The target was a DUF4240 domain-containing protein from Enterocloster, possibly represented here by a single domain. Its binding site combined hydrophobic helix surfaces with loops bearing aromatic, acidic and basic side chains.

Target sequence: MDKDNEVKKERKYYTSGPGKPPIFIQAILYEKKMSAIDFFHLTDACLDWEKQGDDIAVIEPLVTLLAAWGDDLIFAFHDTMAELLYSLDTQKIAGDIYKDRSFSADEFLYIRCAALINSKRYYNDIVSGRRKLKGSLSFESILSVPAFAWARVHGKPENEYPHTTKYCYETMSNIEGWKGKTERED

Starting 70-residue minibinder: VDIDDFDDDDLEDLGVVLFLLKNSDDDDDDGGSSRRRRLRRKIEERRKEQLEENRRIRRRFLREYLGIDV

Backbone model:
């Protein structure tokens, strides 16, 4: 006599997805946090560069992966993306790009995004100051990935995306990064 | 993208090569320097290598984690 028969009906309805997530995804869902290592693992593996020139097609595999396990994965990805961009939002890094040309806040954001779709080593070298962020490389479309994944999960417009990241990554949001000579005005 | 903005270290360490050939404007340049021609061939070879590796990693990742056969 099977004592578990009482809950058998509900299980049929919640297993419509791809099944159990991989262990590293399970850890992210449990902690509701994504490490930088896992972030770059996803951007290294899930962008389709054979489709270069069509950014929607380039990001499609990443959108698909994030949508597979729902909001907690999507929001964790977005929070880590925001933190990584926030750390690059500094007067020093901008100064390396804009020595001889007009500053553009939006352009600087998109140039910082290119550091997220390369290797973790490229990113780390830039944030540590060993290497200069290349002002000729940009990839705005990575910013669309969380909202696109969320919209796919919920069948709703991307502009209804509800998550507010822990870090704001608009240019000059990192106040400490733009205080090159802060301590004494007097 | 200005190909002279990148040195050999940039081309060795980065997926940056993936962006360079999309925006080349030297399609008729057979009179350019031998250095520029060597650099362009090197970039094209690295782009091909990186695209093949990206496809291999992506196919394995999607098959293993999502059951998608691409």
């Amino acid at each position: 006599m099977d004592k578990d028969n009482e809950v058998k009906k509900e299980r049929k309805y919640y297993t419509s997805g791809p099944g159990k997530p991989p262990i590293f995804i399970q850890a992210i869902l449990y902690e509701k946090k994504m490490s930088a290592i896992d972030f770059f693992h996803l951007t290294d593996a899930c962008l389709d560069w054979e489709k270069q020139g069509d950014d929607i097609a380039v990001i499609e595999p990443l959108v698909t992966l994030l949508a597979a396990w729902g909001d907690d994965l999507i929001f964790a990805f977005h929070d880590t993306m925001a933190e990584l961009l926030y750390s690059l939002d500094t007067q020093k890094i901008a100064g390396d790009i804009y020595k001889d040309r007009s500053f553009s806040a939006d352009e600087f954001l998109y140039i910082r995004c290119a550091a997220l779709i390369n290797s973790k080593r490229y990113y780390n070298d830039i944030v540590s100051g060993r290497r200069k962020l290349k002002g000729s490389l940009s990839f705005e479309s990575i910013l669309s990935v969380p909202a696109f994944a969320w919209a796919r999960v919920h069948g709703k417009p991307e502009n209804e995306y509800p998550h507010t990241t822990k870090y704001c990554y608009e240019t000059m949001s990192n106040i400490e990064g733009w205080k090159g000579k802060t301590e004494r005005e007097d | 993208v200005d190909i002279d903005d990148f040195d050999d270290d940039d081309l060795e360490d980065l997926g940056v090569v993936l962006f360079l050939l999309k925006n080349s404007d030297d399609d008729d340049d057979d009179g350019g320097s031998s250095r520029r021609r060597r650099l362009r061939r090197k970039i094209e070879e690295r782009r091909k290598e990186q695209l093949e590796e990206n496809r291999r990693i992506r196919r394995r990742f999607l098959r293993e984690y999502l059951g998608i056969d691409v």

Every structure and outcome here was computed, with the predicted interface standing in for any laboratory measurement. Each variant was made by mutating the current lead, initially the starting binder, and was compared with it.

## Variant 1: Asp13Ser

Asp13, in the binder's first helix, formed a salt bridge with target Arg131. Replacing it with serine made no appreciable difference in silico, and the lead stayed the same. Ser13 hydrogen-bonded to that arginine, suggesting that a neutral polar partner was enough.

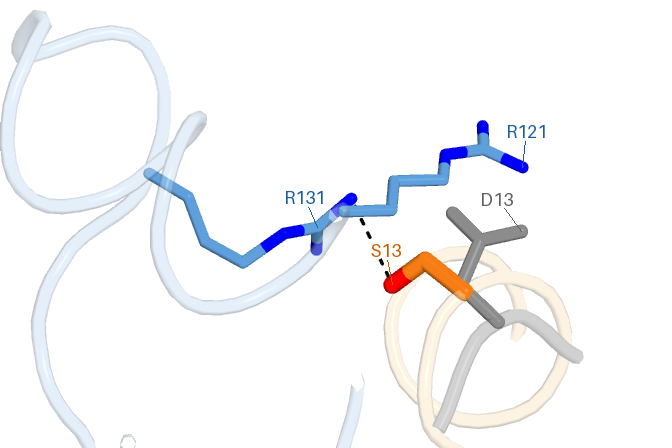
Asp13Ser near target Arg121 and Arg131, with the old side chain gray, the new one orange and target residues blue. Each close-up shows one of several predicted models, with close polar atoms joined by dashes; only those that persist from model to model count as bonds in the text.

## Variant 2: Asn54Asp

Asn54, in the binder's third helix, hydrogen-bonded to the backbone of target Leu47 and rested against Trp49. The Asn54Asp variant underperformed in silico and could not be placed confidently. Aspartate keeps asparagine's shape but cannot donate its hydrogen bond, and it may also have been repelled by target Asp48.

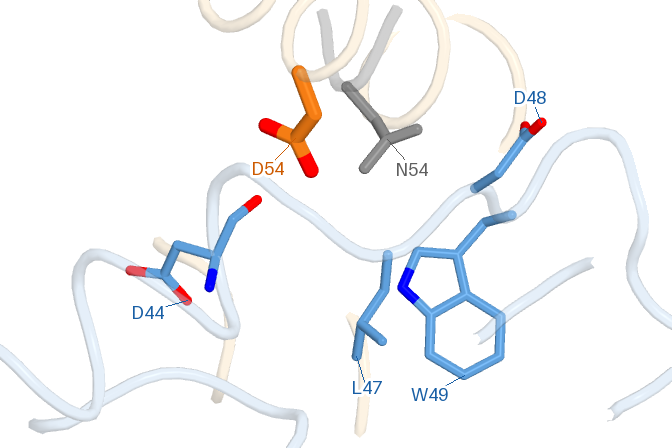
Asn54Asp laid onto the lead's pose, with target Asp44, Leu47, Asp48 and Trp49.

## Variant 3: Tyr65His and Leu66Trp

Further along that helix, Tyr65 touched target Pro22, and Leu66 touched target Leu65 and Trp69. Together, Tyr65His and Leu66Trp were expected to reduce affinity. No reliable binding geometry emerged. Histidine's polarity or tryptophan's bulk might have disturbed this hydrophobic patch, but their effects could not be separated.

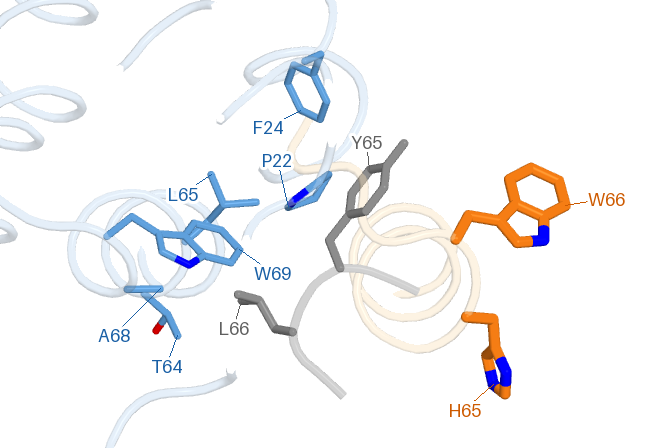
Tyr65His and Leu66Trp laid onto the lead's pose, near target Pro22, Phe24, Leu65 and Trp69.

## Variant 4: Arg58Leu

Arg58, also in the third helix, formed salt bridges with target Asp48 and Glu50 and lay against Pro61. With leucine there, the binder underperformed in silico and its placement became uncertain. The acidic loop probably needed a positively charged partner.

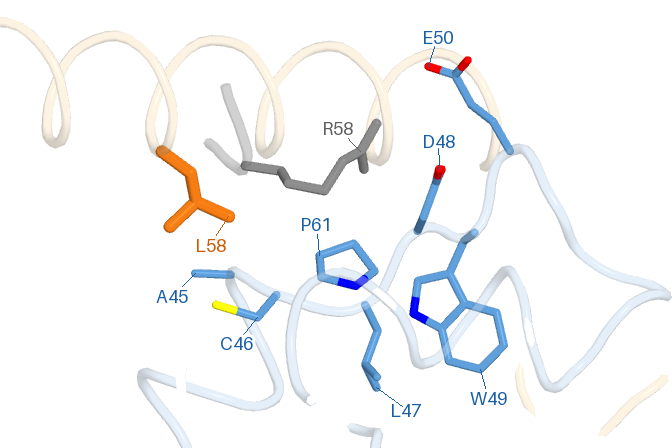
Arg58Leu laid onto the lead's pose, with target Asp48, Glu50 and Pro61.

## Variant 5: Leu18Trp and Asn54Phe

Leu18, in the binder's second helix, and Asn54 both contacted target Trp49, with Asn54 also bonding to the Leu47 backbone. Introducing tryptophan and phenylalanine, respectively, was expected to reduce affinity. The complex was not confidently modelled. Crowding around Trp49 or loss of the hydrogen bond could have been responsible.

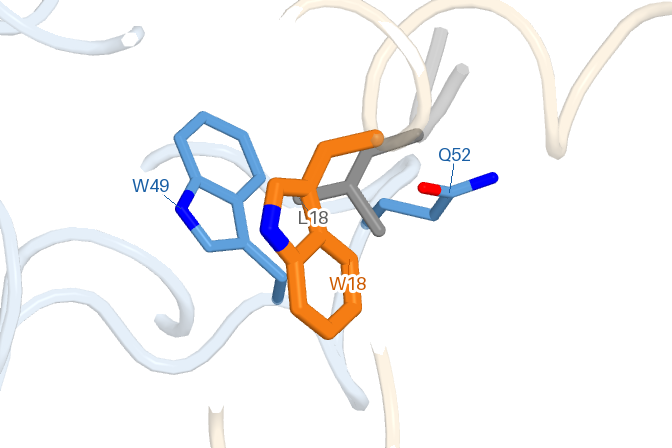
The Leu18Trp mutation beside target Trp49 and Gln52.

## Variant 6: Phe19Leu

Phe19, in the second helix, leaned on target Trp49. The Phe19Leu variant outperformed the current lead in silico and replaced it.

Leu19 kept the tryptophan contact and added a backbone hydrogen bond to target Gln52. Binder Val16 now reached Ile117 and the Val17 backbone bonded to Asn118, although Arg58 left Pro61. The smaller side chain may have let this helix settle more closely against the target.

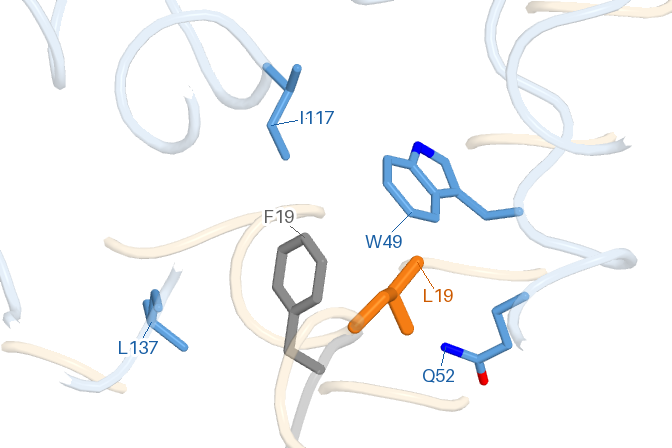
Phe19Leu among target Trp49, Gln52, Ile117 and Leu137.

## Variant 7: Val1His and Leu18Ile

Val1, at the binder's N-terminus, only grazed target Ser136, and Leu18 had no consistent contact in the current lead. Val1His with Leu18Ile was expected to enhance affinity, and both were carried forward.

Neither new residue touched the target steadily. Elsewhere, binder Asp2 gained contact with Ser136 and Val17 with Tyr122, while Val16 lost Ile117. The contacts offered no clear explanation, so any benefit was probably indirect.

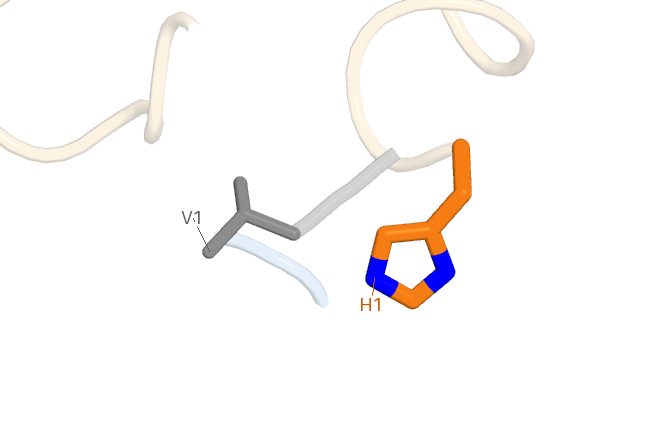
Val1His, with the earlier binder laid onto the new pose and no target residue close enough to draw.

## Variant 8: Tyr65Arg

The ring of binder Tyr65 now lay against target Pro22 and Phe24. Tyr65Arg underperformed by a wide margin in silico, yielding no dependable pose. A flexible, charged side chain was probably a poor substitute for an aromatic face between these nonpolar rings.

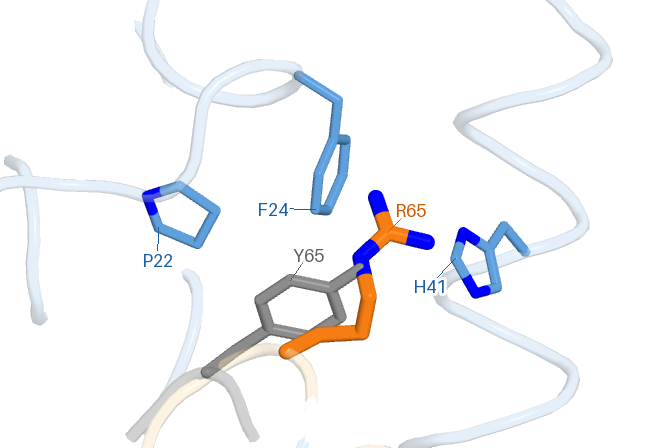
Tyr65Arg laid onto the lead's pose, with target Pro22, Phe24 and His41.

## Variant 9: Ile57Tyr and Tyr65Arg

Ile57, in the third helix, touched target Ala45, while Tyr65 covered Pro22 and Phe24. The combination of Ile57Tyr and Tyr65Arg was expected to reduce affinity.

Tyr57 reached target Asp44 as well as Ala45, but Arg65 only brushed Pro22, Phe24 and His41. Binder Asn54 traded its bonds to the Leu47 and Trp49 backbone for one to Asp44. The setback was smaller than with Tyr65Arg alone, so Tyr57 may have partly compensated.

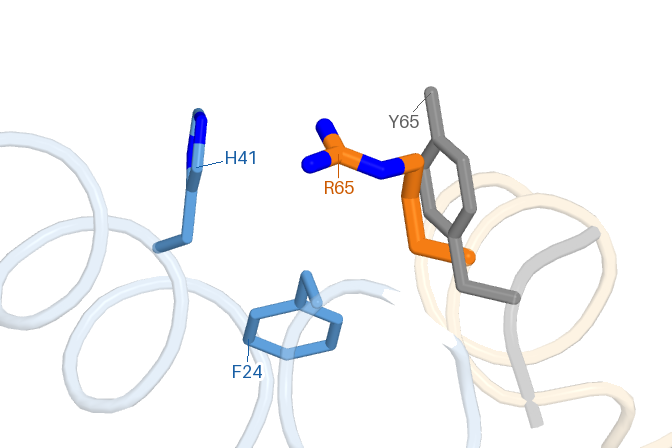
Tyr65Arg near target Phe24 and His41, with the earlier binder laid onto the new pose.

## Variant 10: Asn54Leu

In the current lead, Asn54 hydrogen-bonded to the backbone of both target Leu47 and Trp49. Leucine in its place was expected to reduce affinity sharply, and the binder's position was left unresolved. Like aspartate and phenylalanine, leucine lacks the amide that probably anchored this loop.

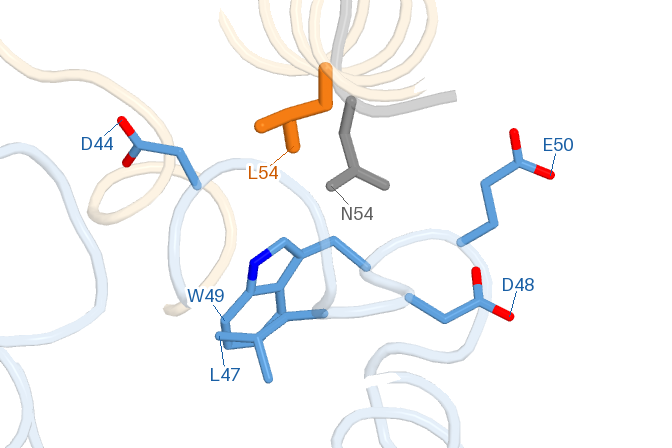
Asn54Leu beside target Leu47, Asp48, Trp49 and Glu50.

## Variant 11: Val16Ile and Leu20Glu

In the second helix, Val16 touched target Trp49 and bonded to Asn118 through its backbone, while Leu20 nestled among Trp49, Ala114, Ile117 and Phe139. Val16Ile with Leu20Glu badly underperformed in silico, without a trustworthy pose. A charge in that hydrophobic pocket seemed the likelier problem, though the pair could not establish it.

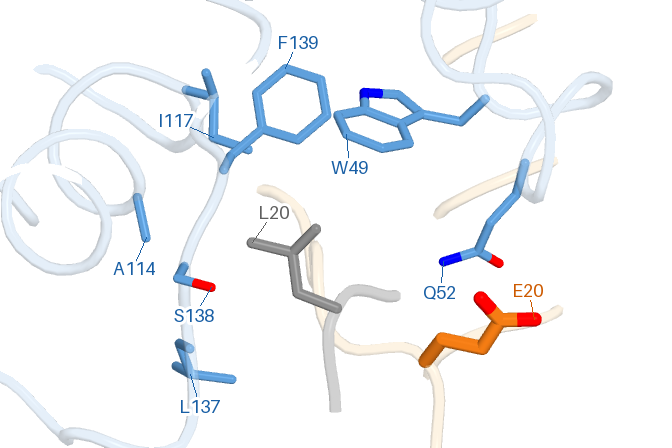
Leu20Glu laid onto the lead's pose, among target Trp49, Ala114, Ile117 and Phe139.

## Variant 12: Val16Thr and Leu19Met

Val16 and Leu19 both touched target Trp49, and their backbones bonded to Asn118 and Gln52, respectively. A large reduction in affinity was expected for Val16Thr with Leu19Met.

Met19 preserved leucine's contacts. Thr16 kept the Asn118 bond and added one to the Ile117 backbone, but left Trp49. Lost hydrophobic packing may have outweighed the extra bond, although neither mutation was tested alone.

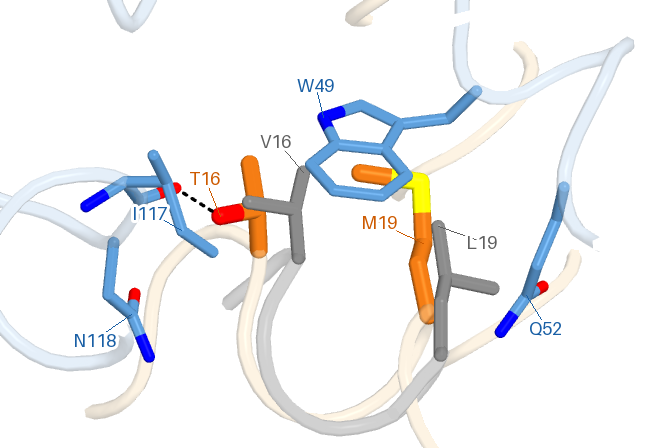
Val16Thr and Leu19Met with target Trp49, Gln52, Ile117 and Asn118.

## Variant 13: Phe6Tyr and Leu21Phe

These positions lay in binder loops, with Phe6 against target Lys134 and Leu137, and Leu21 against Leu137. The variant carrying Phe6Tyr and Leu21Phe outperformed in silico and became the current lead.

Tyr6 kept Lys134, left Leu137 and hydrogen-bonded to Ser136, while Phe21 covered both Ser136 and Leu137. Binder Val16, Val17 and Ile57 gained packing, though Leu19 lost its Gln52 bond and Arg58 its Glu50 salt bridge. The added hydroxyl, the broader ring or both may have improved the fit to this target loop.

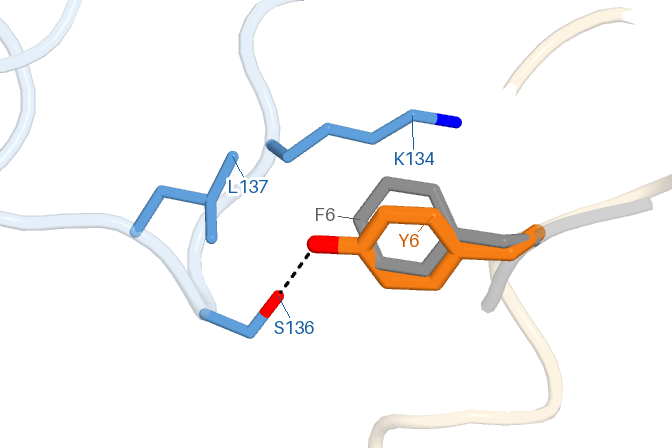
Phe6Tyr beside target Lys134, Ser136 and Leu137.

## Variant 14: Val17Ser and Leu20Glu

Val17 contacted target Ala114, Ile117, Asn118, Tyr122 and Leu137, next to the pocket holding Leu20. Changing them to serine and glutamate, respectively, was expected to reduce affinity severely. No convincing complex was predicted, plausibly because two well-packed hydrophobic residues had turned polar.

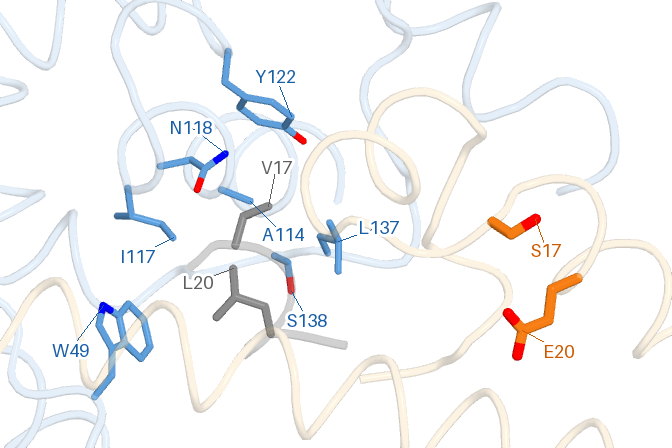
Val17Ser and Leu20Glu laid onto the lead's pose, with target Trp49, Ala114, Ile117, Tyr122 and Leu137.

## Variant 15: Leu20Glu

Leu20 was surrounded by target Trp49, Ala114, Ile117, Leu137 and Phe139. On its own, Leu20Glu greatly underperformed in silico and again left the pose uncertain. This mutation was therefore sufficient for a large loss, probably because burying a carboxylate strips away its water without supplying a countercharge.

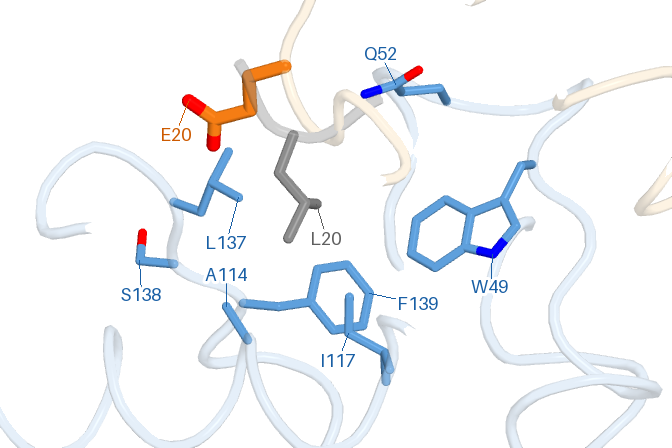
Leu20Glu among target Trp49, Ala114, Ile117, Leu137 and Phe139.

## Variant 16: Gly15Pro

Gly15, in the loop before the second helix, made a backbone hydrogen bond to target Asn118. Proline there was expected to reduce affinity substantially.

Pro15 merely rested against Asn118. Binder Val16 also lost its bond to that residue, and Val17 left Ala114 and Ile117. Proline has no backbone NH and restricts the chain, which probably displaced the start of the helix.

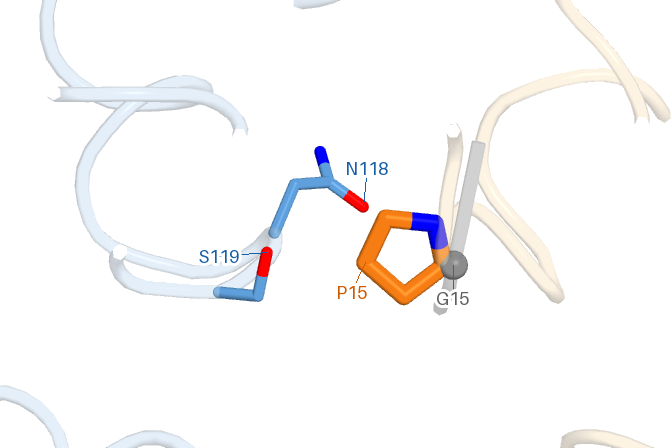
Gly15Pro beside target Asn118 and Ser119.

## Variant 17: Gly15Pro and Tyr65Arg

Gly15 bonded to target Asn118, and Tyr65 packed against Pro22 and Phe24. With Gly15Pro and Tyr65Arg combined, the binder underperformed heavily in silico.

Pro15 touched Asn118 and Ser119 without the hydrogen bond, and binder Val17 again lost Ala114 and Ile117. Arg65 touched Phe24 and bonded to His41 but left Pro22. These new contacts apparently could not offset two individually unfavorable mutations.

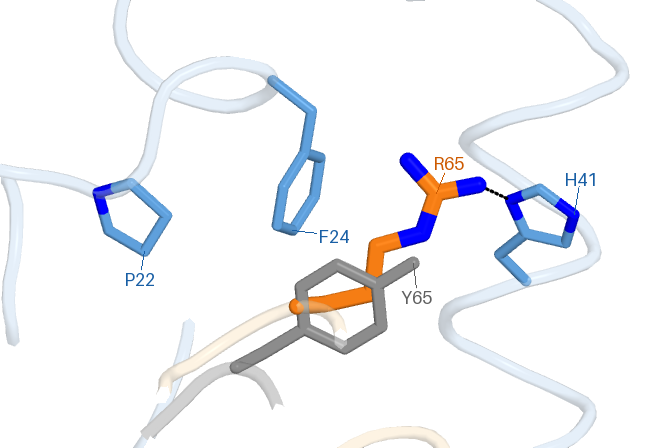
The Tyr65Arg mutation with target Pro22, Phe24 and His41.

## The resulting design and its interface

Variant 13 was the best overall, carrying Val1His, Phe6Tyr, Leu18Ile, Phe19Leu and Leu21Phe. It far outperformed the starting binder in silico, and its interface was predicted with confidence.

Final sequence: HDIDDYDDDDLEDLGVVILLFKNSDDDDDDGGSSRRRRLRRKIEERRKEQLEENRRIRRRFLREYLGIDV

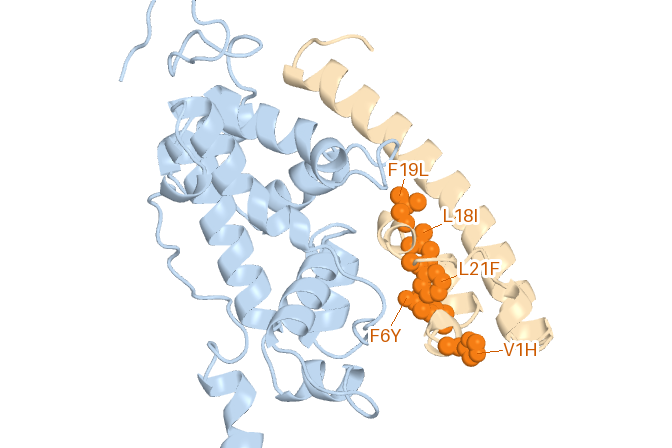
The final complex, with the target pale blue, the binder pale orange and side chains that differ from the start shown as orange spheres.

The predictions favored a hydrophobic second helix, with binder Val16, Val17, Leu19 and Leu20 covering the target surface formed by Trp49, Ala114, Ile117 and Leu137. Leucine was preferred over phenylalanine at position 19, and Gly15 supplied a backbone bond to target Asn118. Binder Tyr6 and Phe21 were favored as a pair against the loop around target Ser136. Binder Asp10 and Asp13 met the basic patch at target Arg131 and Lys134, though position 13 tolerated serine.

On the third helix, the predictions favored an amide at binder position 54 for the target's loop backbone, a positive charge at 58 for target Asp48, and an aromatic ring at 65 for target Pro22 and Phe24. Binder Phe61, never mutated, packed extensively around target Phe24, Leu42 and Leu65. The changes to avoid, by these predictions, were glutamate at 20, proline at 15, arginine at 65, and removal of either the Asn54 amide or the Arg58 charge.